# Sequence variants of a minibinder against a fungal Rav1 domain protein

The target was the RAVE complex protein Rav1 C-terminal domain-containing protein from Fungi incertae sedis.

Target sequence: MERKSIRDQLIQSIGFCPKDAIGWLYAARGFYKLKQFHMVIECVAPALRNERTKREGQHLLAFSLLNTSQPEAAAGAFFKSIGYGNDTDWQPLVELLMDNPKLKLT

Starting binder sequence: LNKAEQYARLRRERREYMAEVVEELKRIGKVRRALNRARREGASEEEVRRLRRKLNRRFYALIDDVMRFGAAQQRKRRAVEQ

Backbone model:
Amino acid sequence: MERKSIRDQLIQSIGFCPKDAIGWLYAARGFYKLKQFHMVIECVAPALRNERTKREGQHLLAFSLLNTSQPEAAAGAFFKSIGYGNDTDWQPLVELLMDNPKLKLT
Amino acid sequence: LNKAEQYARLRRERREYMAEVVEELKRIGKVRRALNRARREGASEEEVRRLRRKLNRRFYALIDDVMRFGAAQQRKRRAVEQ
Repeated sequence: MERKSIRDQLIQSIGFCPKDAIGWLYAARGFYKLKQFHMVIECVAPALRNERTKREGQHLLAFSLLNTSQPEAAAGAFFKSIGYGNDTDWQPLVELLMDNPKLKLT
Repeated sequence: LNKAEQYARLRRERREYMAEVVEELKRIGKVRRALNRARREGASEEEVRRLRRKLNRRFYALIDDVMRFGAAQQRKRRAVEQ
């Protein structure tokens, strides 16, 4: 399936397309505040590839996966987020695992 | 005990367990900070790998324990539900 350009979706939603990792992080942050979690998942990847933005990007991804009923992916994303230094993400990871004790981490 | 009291007991047990998890997270944090210091100070690749393995071992041990606790809590909750 060919996906519509994230650039086109962003221009339609916010009127511009980000050009660097920081811009993509701000777009993801904005969509997160609007509770458009699928848009966060779609646009956060550039932020995950950059050392300056990957910490917050991973945090946003983890919660967006949680909020789109993807508990396995969310647990993996929380694990990575904690590894990048997001110490407060331990609590949502622990709660997720307590509530899903047969969940497989990959 | 009636059902409300049994649920309250389970909630208390979960809160007390979470406090233990927080203390282990503090210990894991000390290992993470040691790893970060080793990297900053130019420690050997082998020493960095050793600290990373220690961090991962403690983390995975905690995850396994949390999931065992969660499974036990689900069993107790089902028993209350009857």

All structures and binding changes described here were computed predictions, not measurements.

## 1. V21F, L25F and V66Y

On binder helix 1, V21 touched target V94 and L25 touched target W90; on helix 2, V66 lay against target V94, L97 and M98. According to the structural model, making all three aromatic greatly decreased binding. No reliable complex was predicted. The rings probably crowded this hydrophobic surface, although no single edit could be blamed.

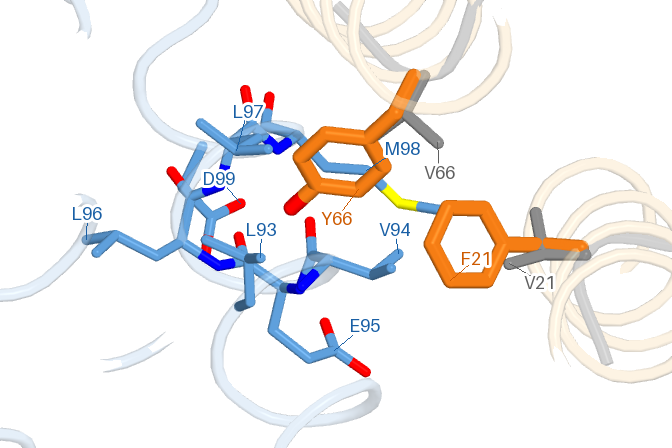
V66Y and V21F overlaid on the parent pose near target V94, L97 and M98, with old side chains gray, new ones orange and target residues blue. These views use one predicted model apiece and draw its polar contacts as dashes; a bond that most other predictions lack is treated as absent in the text.

## 2. M67Y

M67, on binder helix 2, contacted target L97 and the target loop residues P101, K102 and L103. Under M67Y, predicted binding was worse. The tyrosine hydrogen-bonded to the backbone of target L103 and L105 but lost K102, while binder M18 lost target M98. Accommodating the rigid ring may have cost more in packing than the hydrogen bonds returned.

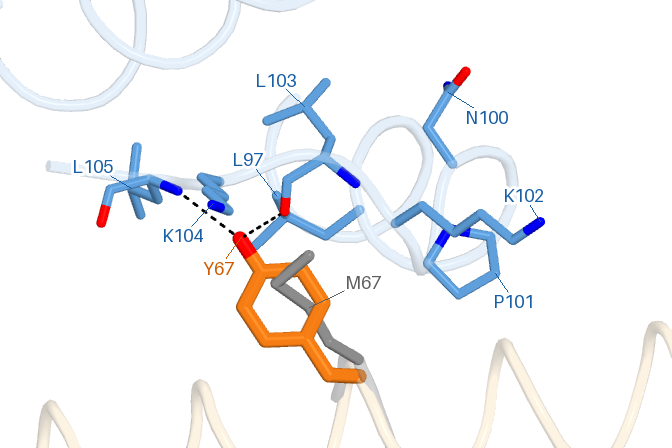
M67Y beside target L97, P101, L103 and L105.

## 3. F59N, V66A and M67R

Along binder helix 2, F59 rested on target F79 and W90, V66 on target V94, L97 and M98, and M67 on target L97 and the P101–L103 loop. This variant was predicted to leave the binder far better able to bind, and it became the parent sequence.

N59 kept only target W90, and A66 merely grazed its former partners. R67 retained target L97 and P101 and hydrogen-bonded to the backbone of P101 and L103, as suits a flexible hydrogen-bond donor. Binder L62 gained target W90 and V94, and binder I63 gained target F79. Smaller side chains may have let the helix settle closer, but the edits' contributions were not separated.

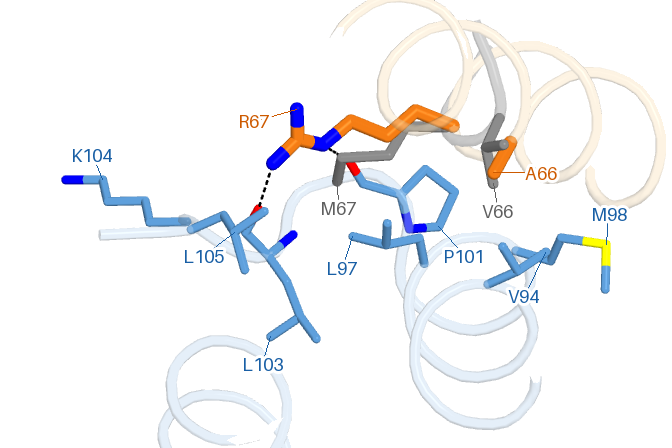
M67R and V66A with target V94, L97, M98, P101 and L103.

## 4. R14V, L62E and Q74R

Binder R14, on helix 1, touched target M98 and formed a salt bridge with target D99. On helix 2, L62 contacted target W90 and V94, while Q74 met target P101 and hydrogen-bonded to the D99 backbone. Introducing these edits produced a large decline in predicted binding, with no dependable docking arrangement. Burying a carboxylate and removing the salt bridge were both plausible causes.

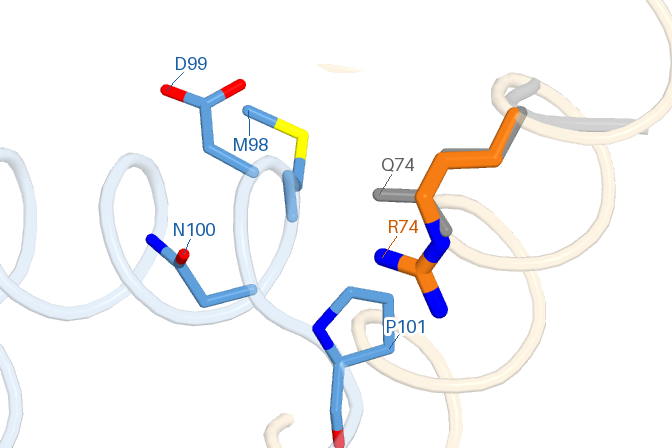
Q74R overlaid on the parent pose near target D99 and P101.

## 5. R39I

R39, on binder helix 1, had no persistent contact with the target. According to the structural model, R39I left binding essentially unaffected. Isoleucine found no partner either, consistent with a position outside the interface, and the edit was not retained.

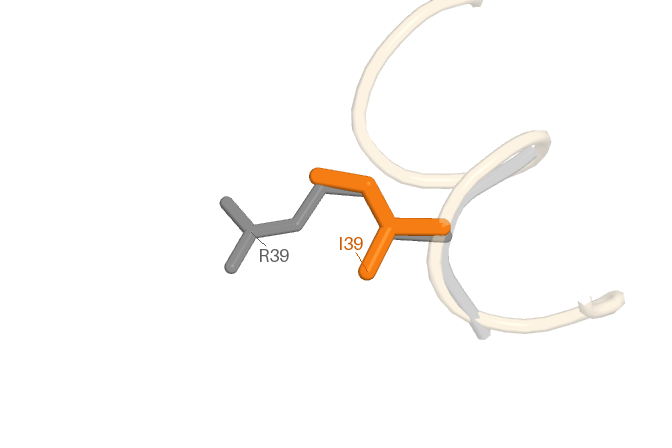
R39I, with no target residue near enough to be drawn.

## 6. A71K

A71, on binder helix 2, sat against target P101. Under A71K, modelled binding was about the same, and the parent sequence stood. Lysine preserved the contact, presumably because its charged tip could reach solvent at the edge of the interface.

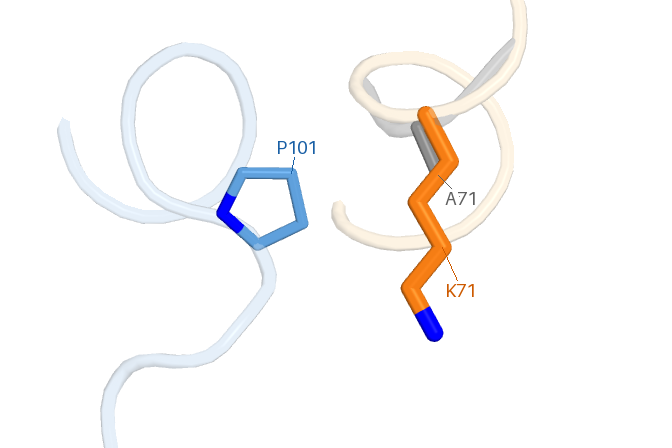
A71K next to target P101.

## 7. R14K, R67M and G70D

Binder R14 engaged target M98 and D99, R67 held target L97 and the P101–L103 loop, and G70, on helix 2, lay just within reach of target M98 and P101. The variant was expected to leave the binder much less able to bind. No credible pose emerged. Methionine could not make arginine's side-chain hydrogen bonds, and aspartate probably forced charge into a tight, nonpolar space.

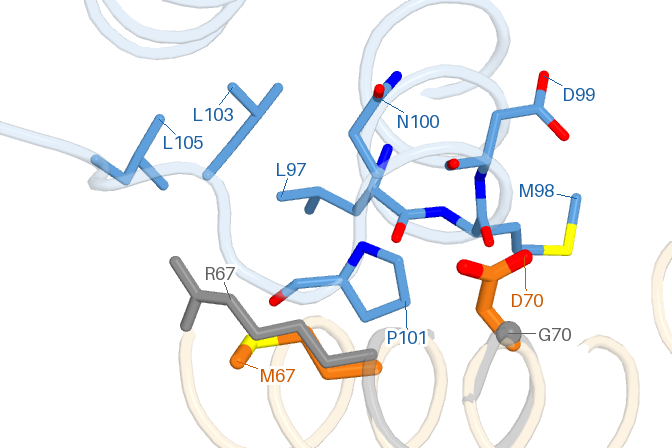
R67M and G70D overlaid on the parent pose near target M98, P101 and L103.

## 8. L62R, G70A and A71G

On binder helix 2, L62 contacted target W90 and V94, G70 skirted target M98 and P101, and A71 touched P101. Introducing the edits gave a steep decline in computed binding.

R62 kept only target W90, A70 pressed against target M98 and P101, and G71 made no lasting contact. Binder I63 and R67 both lost target L97. On helix 1, Y17 moved from target M98 to V94, V22 gained target Q91, and I28 gained target W90. This suggested that the binder had tilted, perhaps pushed by charge at position 62 or the added methyl at 70.

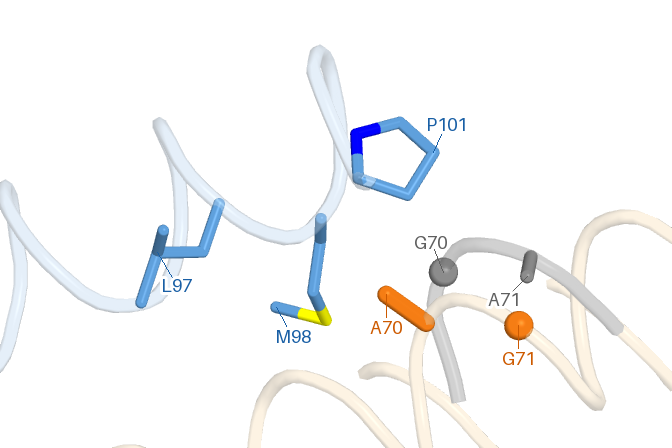
G70A and A71G with target L97, M98 and P101.

## 9. M18D, R32A and L62E

On binder helix 1, M18 lay against target V94 and M98, while R32 formed a salt bridge with target D87 and a hydrogen bond to the backbone of target I82. Binder L62 touched target W90 and V94. According to the structural model, these edits sharply decreased binding, and the binder could not be placed with confidence. Carboxylates facing a hydrophobic surface were a likely cause, possibly compounded by the lost salt bridge.

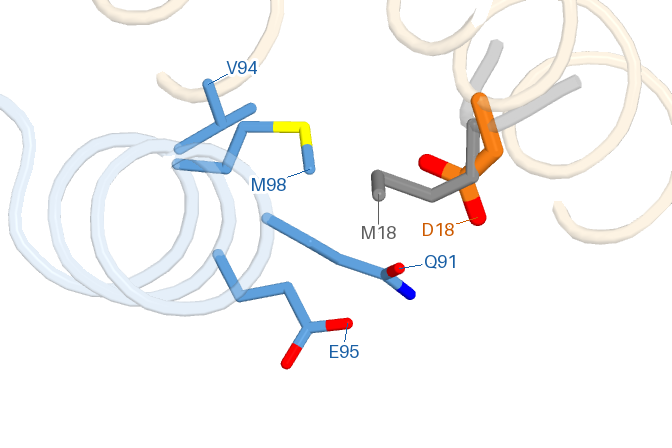
M18D near target Q91, V94, E95 and M98.

## 10. E23A, N59D and A72G

Binder N59 touched target W90, whereas E23 on helix 1 and A72 on helix 2 had no regular target partners. Under these edits, predicted binding was largely unaffected, and none was kept. D59 still met target W90, although binder R32 lost its hydrogen bond to target I82. Position 59 apparently tolerated a small charged residue.

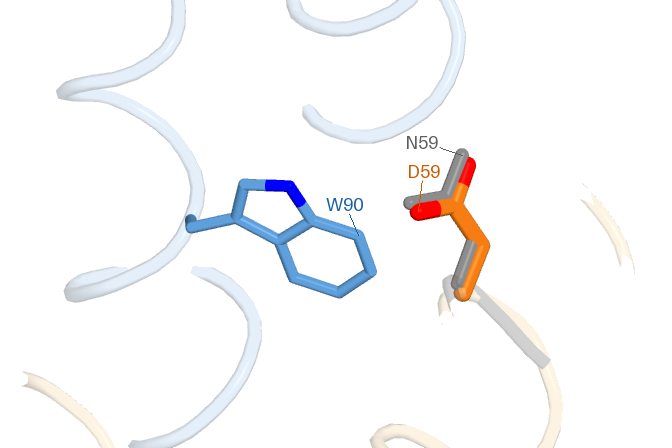
N59D beside target W90.

## 11. M18V, R67P and F69Y

Binder M18 contacted target V94 and M98, R67 held target L97 and the adjoining loop, and F69, on helix 2, leaned on target M98. The variant was predicted to leave the binder far less able to bind. It yielded no trustworthy complex. Proline was the likeliest cause, since it disrupts helices and cannot donate hydrogen bonds, but it was not tested alone.

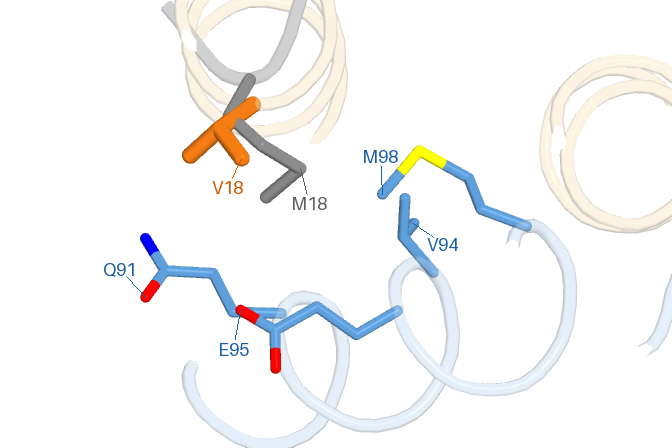
M18V overlaid on the parent pose near target V94 and M98.

## 12. L25S

L25, on binder helix 1, rested against target W90. Introducing L25S brought an improvement in predicted binding, and this variant became the parent sequence. Serine still touched target W90. Binder V22 gained target Q91, binder I28 gained target W90, and binder R32 exchanged its hydrogen bond to target I82 for contact with target G83. The shorter side chain probably allowed helix 1 to fit more closely around the bulky tryptophan.

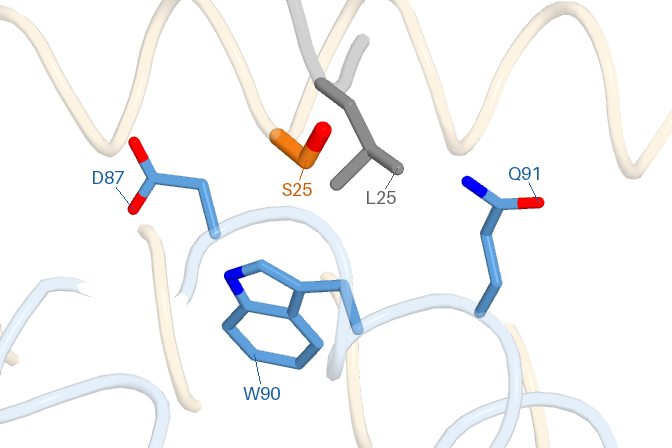
L25S with target D87, W90 and Q91.

## 13. N59S, R67K and E81D

Binder N59 now touched target F79 and W90, R67 held target L97 and the loop, and E81, near the end of helix 2, had no stable contact. According to the structural model, the edits left binding about the same, and they were not carried forward. S59 kept both aromatic partners, and D81 remained unengaged. K67 retained the packing and the hydrogen bond to target L103, but not that to P101, suggesting that the latter was dispensable.

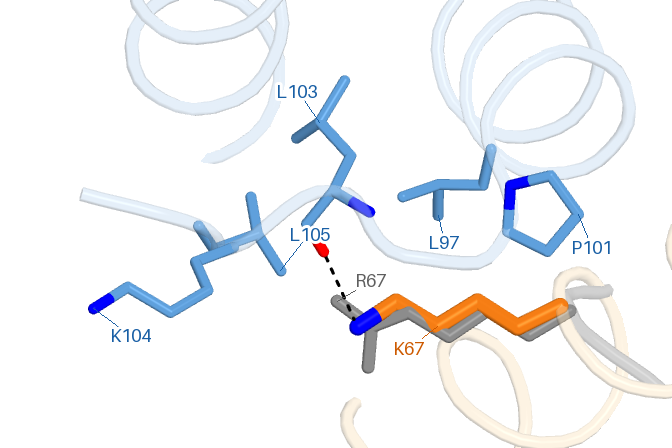
R67K beside target L97, P101 and L103.

## 14. A19E, N59S and R67K

The same edits at binder N59, facing target F79 and W90, and R67, facing the target loop, were combined with one at A19, a helix 1 residue without steady contacts. Under this combination, computed binding was again little changed, and the parent sequence stood. S59 and K67 behaved as before, and E19 found no partner, probably remaining in solvent.

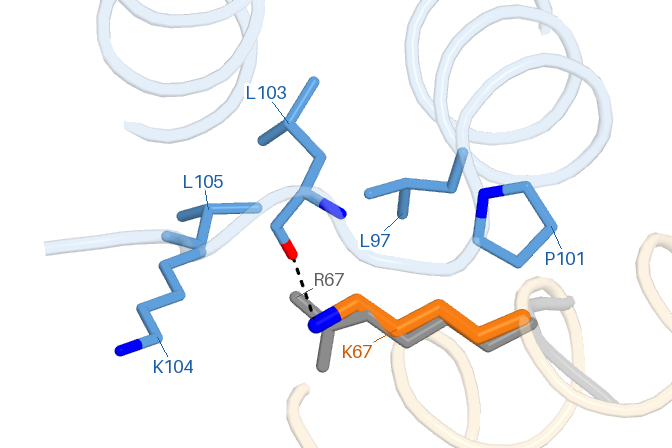
R67K with target L97, P101 and L103–L105.

## 15. M18T

Binder M18 stretched across target Q91, V94, E95 and M98. The M18T variant was expected to leave the binder about as able to bind, and it was not adopted. Threonine reached only target Q91, which binder V22 no longer touched. The contacts did not explain why losing this packing cost so little.

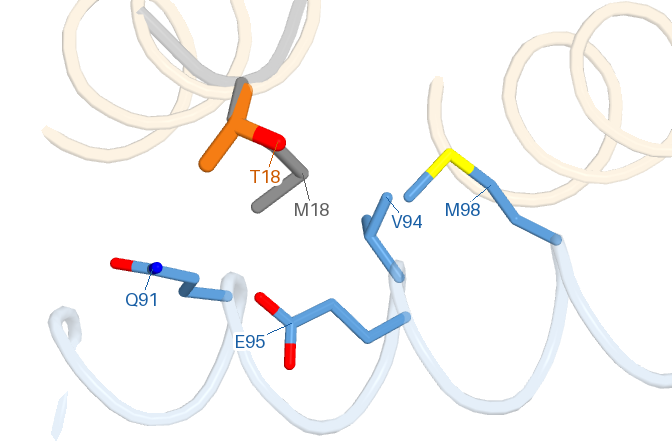
M18T near target Q91, V94, E95 and M98.

## 16. S25R, G29N and G70Y

On binder helix 1, S25 touched target W90 and G29 brushed target D87; on helix 2, G70 lightly met target M98 and P101. Introducing the larger residues caused a large decline in modelled binding. No convincing pose remained, plausibly because one or more of these closely apposed sites lacked room.

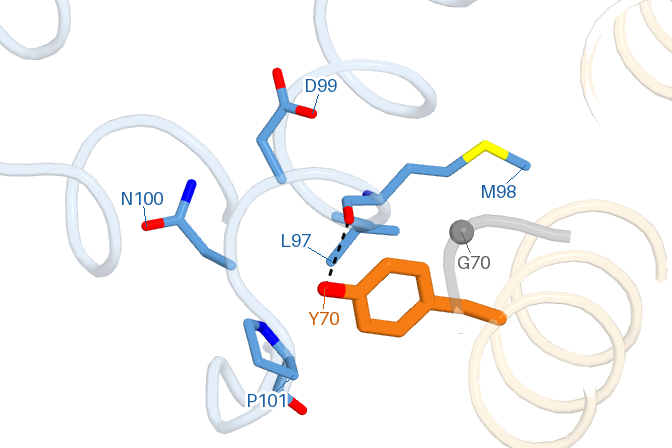
G70Y overlaid on the parent pose near target M98 and P101.

## The best design and the target's preferences

Variant 12, carrying L25S, F59N, V66A and M67R, was the best overall and was predicted to bind far better than the starting design.

Final sequence: LNKAEQYARLRRERREYMAEVVEESKRIGKVRRALNRARREGASEEEVRRLRRKLNRRNYALIDDARRFGAAQQRKRRAVEQ

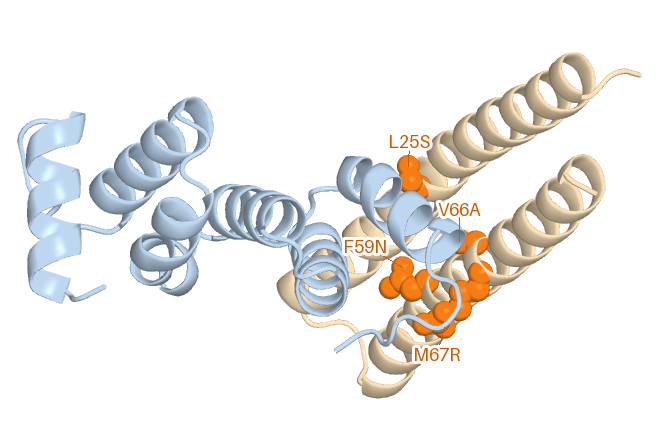
The final complex, with the target pale blue, the binder pale orange and side chains differing from the start as orange spheres.

The predictions favored two helices fitted closely over the target's hydrophobic F79, W90, V94, L97 and M98. Binder Y17, V21, I28, L62, I63 and F69 supplied nonpolar packing, as did M18, although threonine was tolerated there. At the margins, binder R14 paired with target D99, and binder R32 and R33 with target D87.

The preferred binder side chains were small at the closest approaches: serine at 25 and, on the evidence of combined edits only, a small polar residue at 59, alanine at 66 and glycine at 70. Position 67 was best served by arginine or lysine reaching the target loop's backbone. The predictions disfavored tyrosine at 67, along with combinations that added bulk at 21, 25, 66 or 70, charge at 62, or proline within helix 2.